Substitutions in an antibody Fv against a STAS domain-containing protein

The target was a STAS domain-containing protein from Gammaproteobacteria.

Target sequence: MSIEKDEFGEIIAIETNEYQIVRDFTNATISLQGKLRLKSVKEYNPIVEMFDQLIDQEPPVVMLNLRDLRFINSSGINVLSKFLLKVQRKNASQLTVQVSEQYAWQKKVLKSLKRIMPELQLEWDNGA

Starting Fv, with each chain numbered sequentially: VH: DVQLKQSGPGLVQPSQSLSITCTVSGFSLTSYDVHWVRQSPGKGLEWLGVIVRSGGTNYNAAFISRLTISKDNSKSQVFFKMNSLQANDTGIYYCGREGGDSALAYWGQGTSVTVSS VL: DIQMTQTTSSLSASLGDRVTISCRASQDIDGYLNWYQQKPDGTVKLLIYYTDNLESGVPSRFSGSGSGTDYSLTISNLEQEDIATYFCQQTYDYPFTFGGGTKLEIK

Computed backbone of the complex, before any changes:
Amino acid sequence: MSIEKDEFGEIIAIETNEYQIVRDFTNATISLQGKLRLKSVKEYNPIVEMFDQLIDQEPPVVMLNLRDLRFINSSGINVLSKFLLKVQRKNASQLTVQVSEQYAWQKKVLKSLKRIMPELQLEWDNGA
Amino acid sequence: DVQLKQSGPGLVQPSQSLSITCTVSGFSLTSYDVHWVRQSPGKGLEWLGVIVRSGGTNYNAAFISRLTISKDNSKSQVFFKMNSLQANDTGIYYCGREGGDSALAYWGQGTSVTVSS
Amino acid sequence: DIQMTQTTSSLSASLGDRVTISCRASQDIDGYLNWYQQKPDGTVKLLIYYTDNLESGVPSRFSGSGSGTDYSLTISNLEQEDIATYFCQQTYDYPFTFGGGTKLEIK
Repeated sequence: MSIEKDEFGEIIAIETNEYQIVRDFTNATISLQGKLRLKSVKEYNPIVEMFDQLIDQEPPVVMLNLRDLRFINSSGINVLSKFLLKVQRKNASQLTVQVSEQYAWQKKVLKSLKRIMPELQLEWDNGA
Repeated sequence: DVQLKQSGPGLVQPSQSLSITCTVSGFSLTSYDVHWVRQSPGKGLEWLGVIVRSGGTNYNAAFISRLTISKDNSKSQVFFKMNSLQANDTGIYYCGREGGDSALAYWGQGTSVTVSS
Repeated sequence: DIQMTQTTSSLSASLGDRVTISCRASQDIDGYLNWYQQKPDGTVKLLIYYTDNLESGVPSRFSGSGSGTDYSLTISNLEQEDIATYFCQQTYDYPFTFGGGTKLEIK
């Protein structure tokens, strides 16, 4: 696992053989790609830190790009859910999640999240 | 069209090594994970391992001491090597391309392997 | 390792029947359950992924259901070409284990 930071110590990329997470400061986007199968809370800490750093900047729109996130376990879903709820509760940013119809887990998870967060904006990649 | 074509020998002597090449077409090995599965008369289907698109591997712990999966992206080839074969390793060995939600959407034709006594 | 159990190893049914094949996981697998068909000639095809999602090109008479530890594959209006062995597989955690299979035969 490699963690890339900027000159201010903010996490801009996390890279492993199975997943990659990249922060784009120009449009306040965090993109998750690959398979997120971490087994412990400690292993998720860098991801939580990256999310918190984005939330704290209070951008007009927070973007979470899941279009190439092919797998997520229950711990990962919990991390994503907490991030989205923090953005909603802070009420300083609009929240958009970019999703793909090719990954069935996204439909199930986002249906559940949409029930809790009705104002969640979803951007589908297949014109759906 | 997505295709996985398998090569390799069908008859192996005990304690020898098995090598199978899975040659893929219709997709890039830099974009998709490839899994290996075998089927034996006594144990049914067994997942053996995966090589992910970045080149990392995950092995079934029961095979990790004698199994190596590798690939050559430019040749569109995935390589399977298993050492120290015994009679209970007799079976059909498959490569498969991962599809949605880690399911194996496309399968090779299988390589029948017999480990002679 | 997550154990996958198909308690019915062999099932006989008539053409036109509705059949259900069960699969149980030793722990919650959060819907990461796939179904495969293996024809007598050894050909393996994906039918259903992530519990209930029909793979492209698979007839709509196949459907999946379940949650947690208990999953099912249903074939409505059984046809001759459905004679095969059916395997479930979890893809929640390594190793990605399969059920023992259910062989479907025509009476």

All structures and effects on binding described here were computed rather than measured.

The first design combined light Gly31Pro, Asn53Asp and Phe96Ser, and its predicted binding was far worse than that of the starting Fv. Light Asn53 in CDR-L2 had rested against target Ala104, and light Phe96 in CDR-L3 against target Arg37, while light Gly31 in CDR-L1 had no stable partner. The variant could not be placed reliably on the target. Losing the aromatic ring or constraining a loop with proline may have hurt, but the effects could not be separated. The starting Fv remained the current lead.

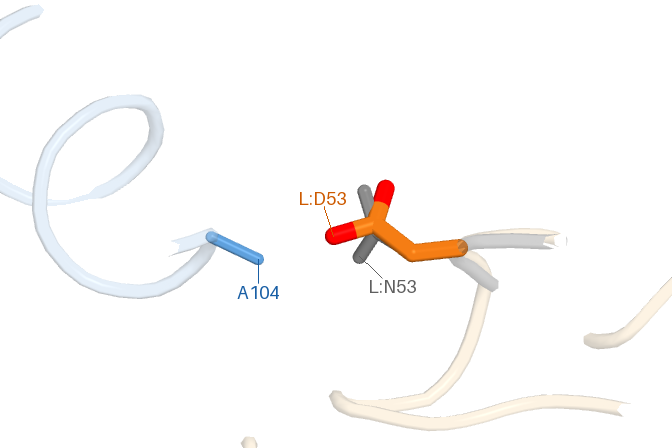
Light Asn53Asp is overlaid on the lead's pose near target Ala104, with the old side chain gray, the new one orange and the target blue. The close-ups each come from a single predicted structure, whose polar contacts are dashed; the text goes by what most predictions agree on, which may be fewer bonds.

With heavy Ser54Asn and Asp101Tyr, the modelled grip on the target was far looser. Heavy Ser54 in CDR-H2 had hydrogen-bonded to the backbone of target Asn17, and heavy Asp101 in CDR-H3 to the backbone of the helical target residues Ala104 and Trp105. No dependable complex emerged, and neither change was kept. A short carboxylate is well suited to accepting hydrogen bonds from backbone amides, a role that a bulky tyrosine probably could not fill.

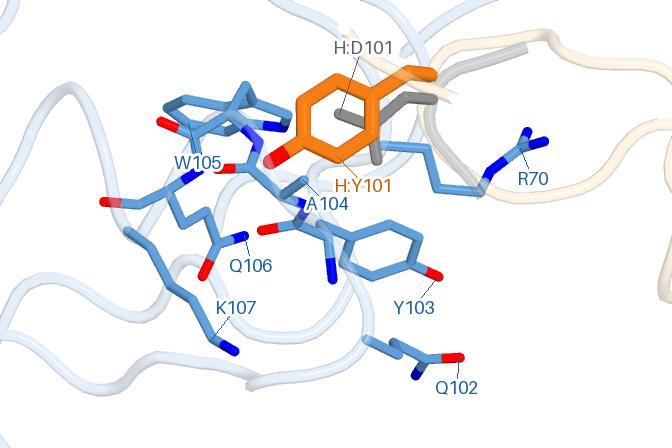
Heavy Asp101Tyr is overlaid on the lead's pose beside target Tyr103, Ala104 and Trp105.

After heavy Asp101Glu with light Thr91Gln and Tyr92Phe, computed binding was far below that of the current lead. Heavy Glu101 kept the backbone bond to target Ala104 but lost that to Trp105. In CDR-L3, light Gln91 gained a backbone hydrogen bond to target Arg37, whereas light Phe92 no longer bonded to target Arg37 or Ser74. Heavy-chain bonds to target Asn17 and Glu18 also vanished. Even chemically conservative changes could evidently accompany a broad loss of hydrogen bonding, and the design was dropped.

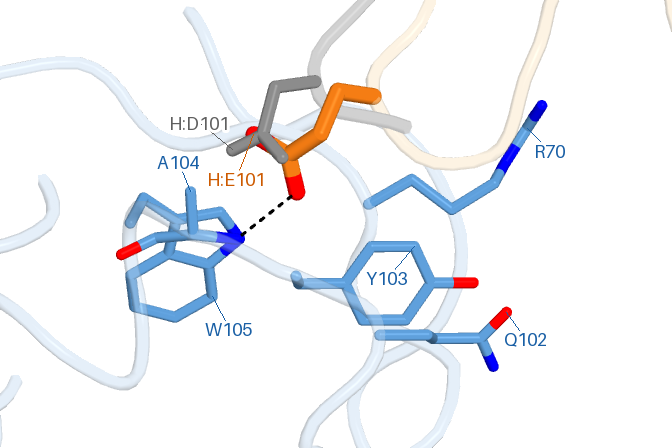
Heavy Asp101Glu is shown with target Tyr103, Ala104 and Trp105.

For the design carrying heavy Asp33Asn and Arg53Ser with light Gly31Tyr, binding was predicted to deteriorate sharply. Heavy Asp33 in CDR-H1 had formed salt bridges with target Lys35 and Arg70, and heavy Arg53 in CDR-H2 with target Asp68. Removing these complementary charges may explain why no credible binding arrangement was found, although the new light-chain tyrosine could also have interfered. The current lead stood.

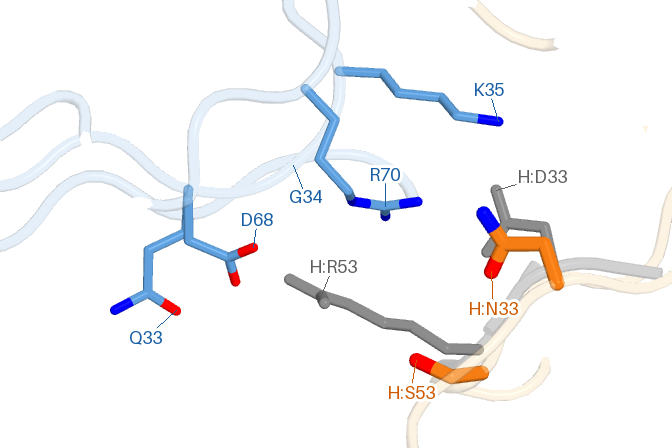
Heavy Arg53Ser and Asp33Asn are overlaid on the lead's pose near target Lys35, Asp68 and Arg70.

Heavy Glu98Gln and light Tyr92Leu came next, and predicted binding worsened greatly. Heavy Glu98 in CDR-H3 had also paired with target Lys35 and Arg70, while light Tyr92 had contacted target Arg37, Asn73 and Ser74. Glutamine preserves the shape of glutamate but cannot form a salt bridge, so the lost charge was a plausible cause. The variant's position was too uncertain to confirm this, and it was set aside.

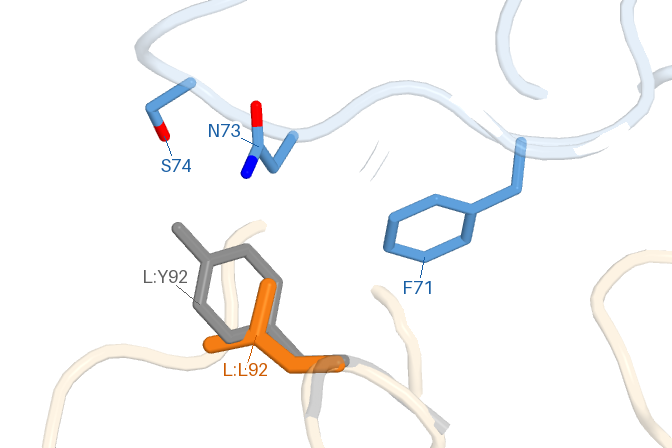
Light Tyr92Leu is overlaid on the lead's pose beside target Phe71, Asn73 and Ser74.

The heavy Gly100Arg variant had a looser predicted grip than the current lead and was not adopted. In CDR-H3, the glycine had only grazed target Gln102, whereas the arginine lay against it. That added contact did not explain the decline.

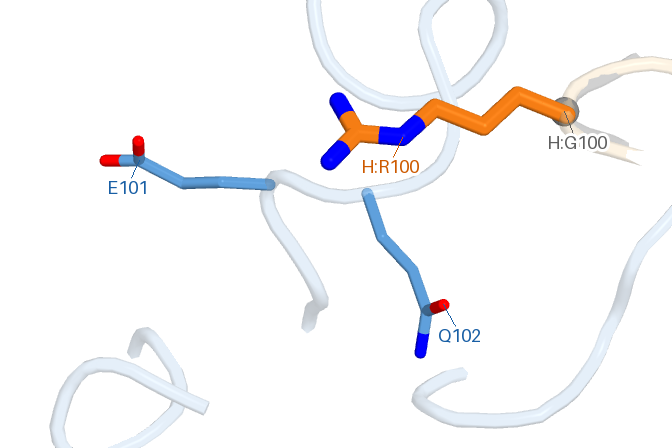
Heavy Gly100Arg is shown with target Glu101 and Gln102.

After light Asn53Met and Thr91Trp, computed binding was far worse than that of the current lead. Light Asn53 had touched target Ala104, and light Thr91 had just brushed target Arg37 and Phe71. A large indole may not have fitted where the small threonine sat, but without a trustworthy complex neither substitution could be singled out. Both were discarded.

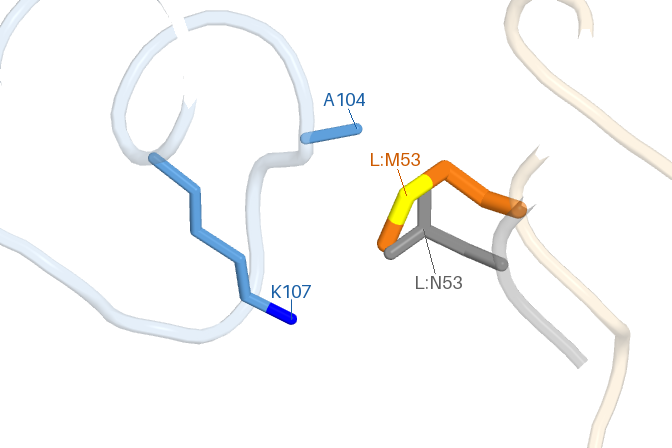
Light Asn53Met is shown with target Ala104 and Lys107.

For heavy Ser54Arg and Gly100Arg with light Asp30Glu, binding was predicted to improve. Heavy Arg54 gave up the serine's contact with target Asn17 and reached strand residues instead, forming a salt bridge with target Glu15 and leaning on Gln20. In CDR-L1, the longer light Glu30 lay against target Asn73 and hydrogen-bonded to Ser74, which the aspartate had scarcely reached. Heavy Ser31 and Val52 gained contacts, although the salt bridges to target Arg70 and the bond from heavy Asn58 to target Glu18 were lost. Since heavy Arg100 hardly met the target and had been unfavorable alone, the gain probably came from one or both of its companions. All three substitutions were carried forward.

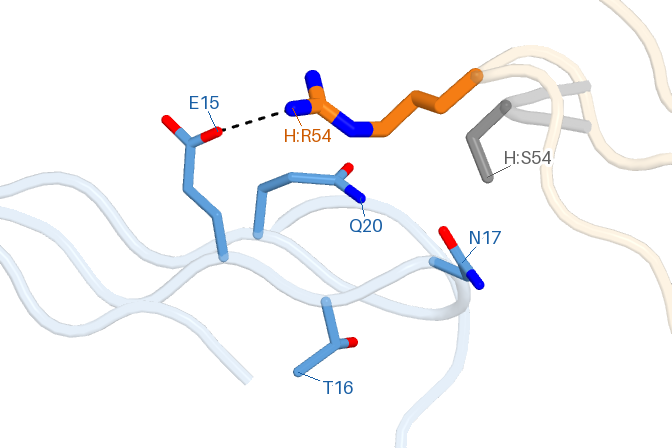
Heavy Ser54Arg is shown with target Glu15, Asn17 and Gln20.

The next design introduced heavy Asp33Leu, Glu98Ile and Arg100Lys, and modelled binding worsened severely. Both acids that paired with target Lys35 became hydrophobic, probably leaving that lysine without a countercharge, whereas heavy position 100 stayed positive. The Fv found no convincing placement, as in both earlier designs that removed one of these acids, and the current lead was retained.

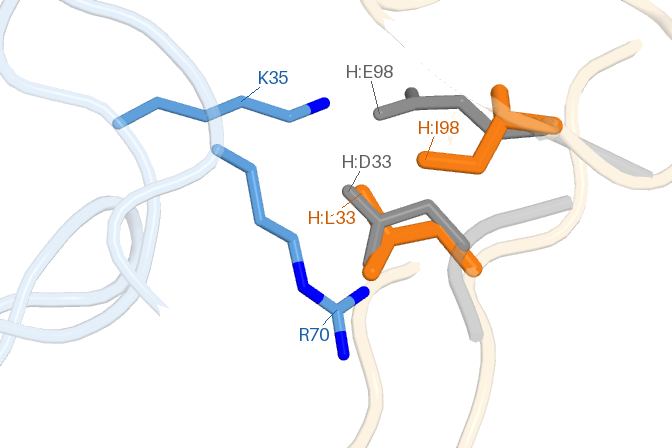
Heavy Glu98Ile and Asp33Leu are overlaid on the lead's pose near target Lys35 and Arg70.

With heavy Arg54Lys and light Tyr50His, the predicted grip was looser than before. Heavy Lys54 preserved the salt bridge to target Glu15 but not the contact with Gln20. In CDR-L2, the smaller light His50 still met target Ala104 but no longer Trp105, and heavy Asp101 lost much of its hold on the same region. Keeping a charge or a ring was apparently not enough when the surrounding packing was lost. Neither change was kept.

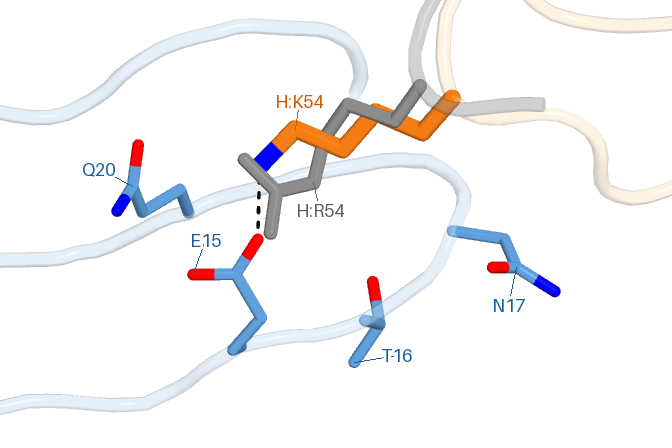
Heavy Arg54Lys is shown with target Glu15, Asn17 and Gln20.

After heavy Ser31Glu, Arg54Asp and Arg100Gly, computed binding fell far below that of the current lead. The backbone bond from heavy Ser31 in CDR-H1 to target Arg70 disappeared, and none of the new residues engaged the target consistently. The Fv shifted, and heavy Arg53 lost its salt bridge with target Asp68. Reversing the charge that faced target Glu15 was a likely contributor, and the design was abandoned.

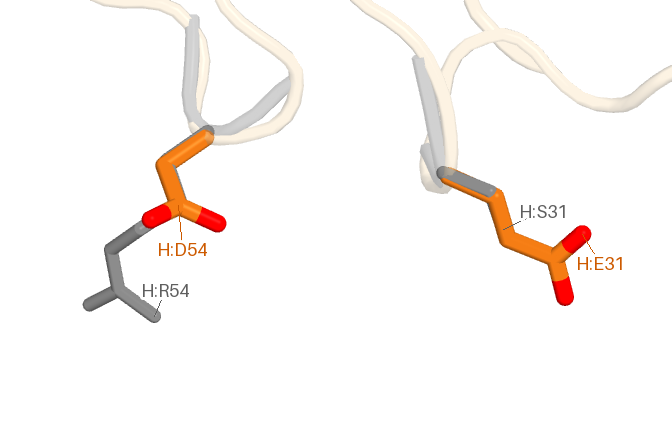
Heavy Arg54Asp and Ser31Glu are shown with the earlier Fv overlaid on the new pose, with no target residue near enough to draw.

For heavy Ser31Asp with light Glu30Gly, binding was expected to persist about unchanged. Heavy position 31 lost its bond to target Arg70, and light position 30 its contacts with target Asn73 and Ser74. In possible compensation, heavy Asp33 and Glu98 paired again with target Arg70, and heavy Asn58 with target Glu18. Light Glu30 thus appeared dispensable in this combination, but the current lead stayed.

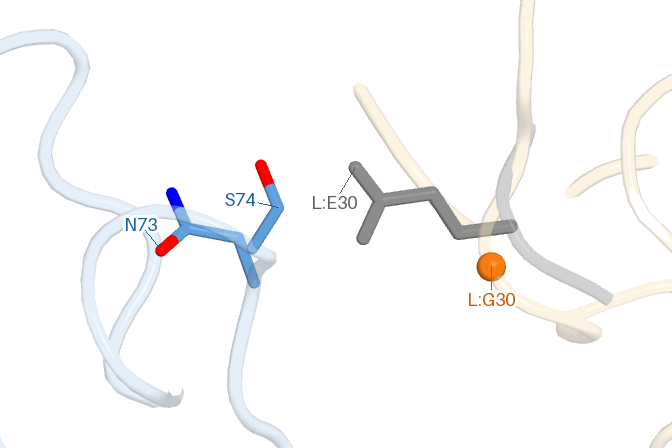
Light Glu30Gly is shown with target Asn73 and Ser74.

Light Gly31Asp and Tyr92Leu followed, and predicted binding improved. Light Asp31 made a salt bridge with the helical target Lys108, where glycine had offered no side chain. Light Leu92 lost the packing against target Asn73 but kept its backbone bond to Arg37, and heavy Asn58 and Glu98 recovered their links to target Glu18 and Arg70, respectively. The new charge pair was a plausible source of the gain, though it was not isolated. Tolerance of leucine here also suggested that heavy Glu98Gln had been the damaging half of the earlier pair. This design became the current lead.

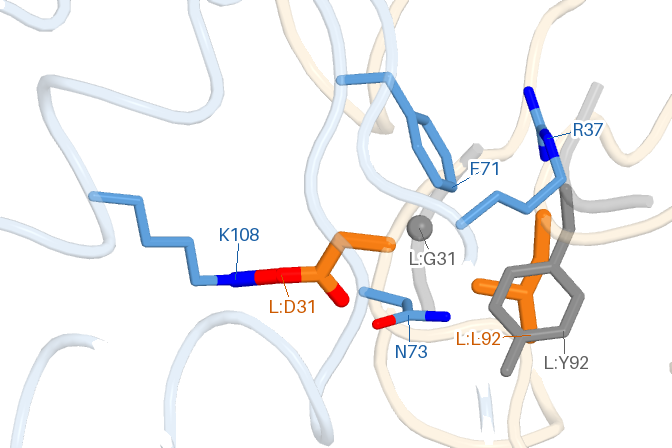
Light Tyr92Leu and Gly31Asp are shown with target Arg37, Phe71, Asn73 and Lys108.

With heavy Asn58Gly and light Phe96Trp, the modelled grip was about as tight as before. Heavy Gly58 in CDR-H2 lacked the hydrogen bond to target Glu18, and light Trp96 did not maintain the phenylalanine's contact with target Arg37. Light Tyr94 also ceased to rest against target Glu18. The contacts did not reveal why these losses cost so little, and the substitutions were not retained.

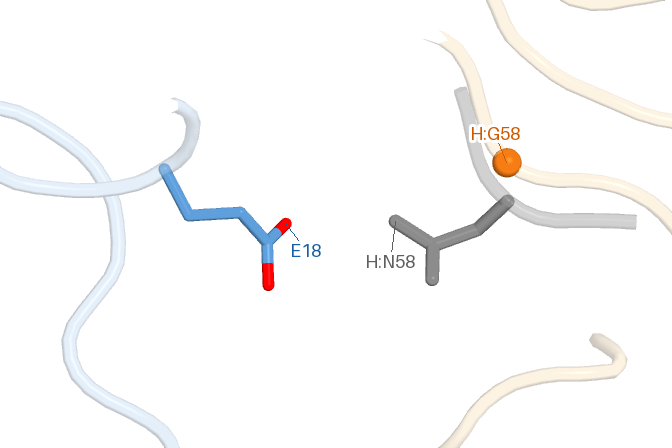
Heavy Asn58Gly is shown with target Glu18.

After light Tyr32Trp, computed binding was better than that of the current lead. This CDR-L1 tryptophan kept the tyrosine's packing against target Phe71 and its hydrogen bond to the backbone of Ile72, and also reached Trp105. The larger ring probably helped by spanning two target aromatics while still offering a hydrogen-bond donor. Elsewhere, light Asn53 regained target Ala104, and heavy Glu98 released target Arg70. Made alone, the substitution could be credited with the gain, and it was carried forward.

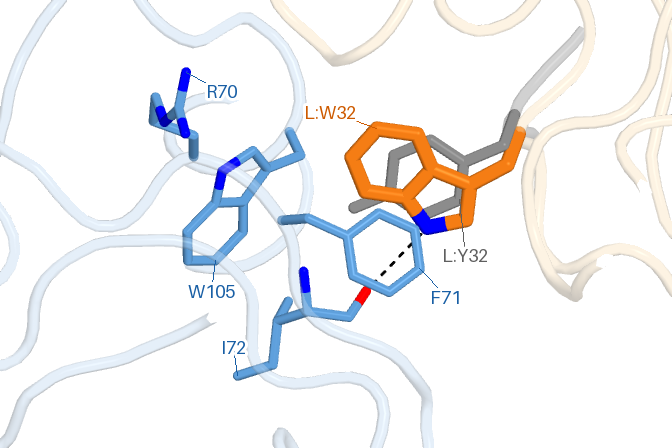
Light Tyr32Trp is shown with target Phe71, Ile72 and Trp105.

For the light Asp31Glu variant, binding was predicted to remain about the same. Glutamate kept the salt bridge with target Lys108 and added packing against it. Charge seemed to matter more than length here, perhaps because lysine is flexible. The current lead kept its aspartate.

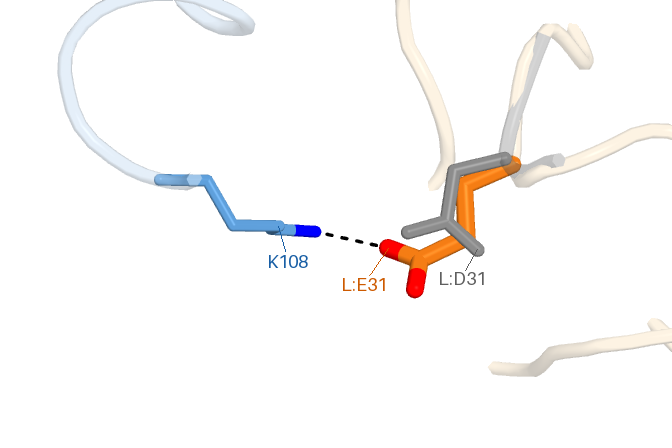
Light Asp31Glu is shown with target Lys108.

Heavy Gly56Tyr was then combined with light Glu30His and Asp52Tyr, and predicted binding worsened greatly. Heavy Tyr56 in CDR-H2 pressed against target Asn17, which the glycine had only skimmed, and light Tyr52 in CDR-L2 made a new hydrogen bond to target Lys108. However, light His30 lost the bonds to target Ser74, while heavy Val52 and light Asn53 lost their packing. Because glycine had been tolerated at light position 30, the missing bonds alone were an unlikely explanation, and the added bulk may have disturbed the fit. The design was rejected.

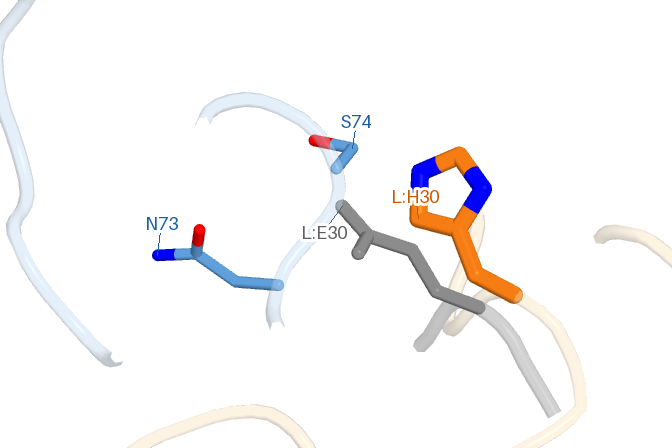
Light Glu30His is shown with target Asn73 and Ser74.

The best design overall carried heavy Ser54Arg and Gly100Arg with light Asp30Glu, Gly31Asp, Tyr32Trp and Tyr92Leu. It was predicted to bind far better than the starting Fv, through a confidently modelled interface.

Final Fv: VH: DVQLKQSGPGLVQPSQSLSITCTVSGFSLTSYDVHWVRQSPGKGLEWLGVIVRRGGTNYNAAFISRLTISKDNSKSQVFFKMNSLQANDTGIYYCGREGRDSALAYWGQGTSVTVSS VL: DIQMTQTTSSLSASLGDRVTISCRASQDIEDWLNWYQQKPDGTVKLLIYYTDNLESGVPSRFSGSGSGTDYSLTISNLEQEDIATYFCQQTLDYPFTFGGGTKLEIK

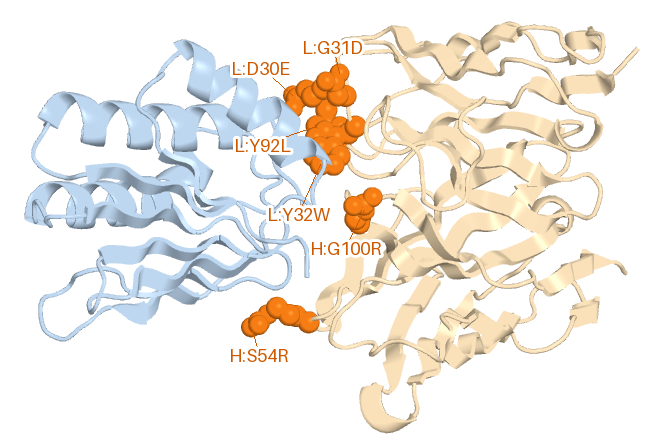
The final complex is shown with the target pale blue, the Fv pale orange and the substituted side chains as orange spheres.

Against this target, the predictions favored matched charges: acids at heavy 33 and 98 facing target Lys35 and Arg70, arginines at heavy 53 and 54 facing target Asp68 and Glu15, and either acid at light 31 facing target Lys108. They also favored a short aspartate at heavy 101 for the backbone of target Ala104 and Trp105, tyrosine at light 50 beside those residues and, most directly, tryptophan at light 32 across target Phe71 and Trp105. Light Asp93 paired with target Lys39 and light Tyr94 met target Glu18 and Arg37, but neither was varied. Heavy 58 and light 30 and 92 tolerated some change, and heavy Arg100 showed no benefit of its own. Although most of the evidence came from combined substitutions, the predictions argued against neutralizing the acids at heavy 33 and 98, enlarging heavy Asp101, placing an acid at heavy 54 or adding bulk at light 91.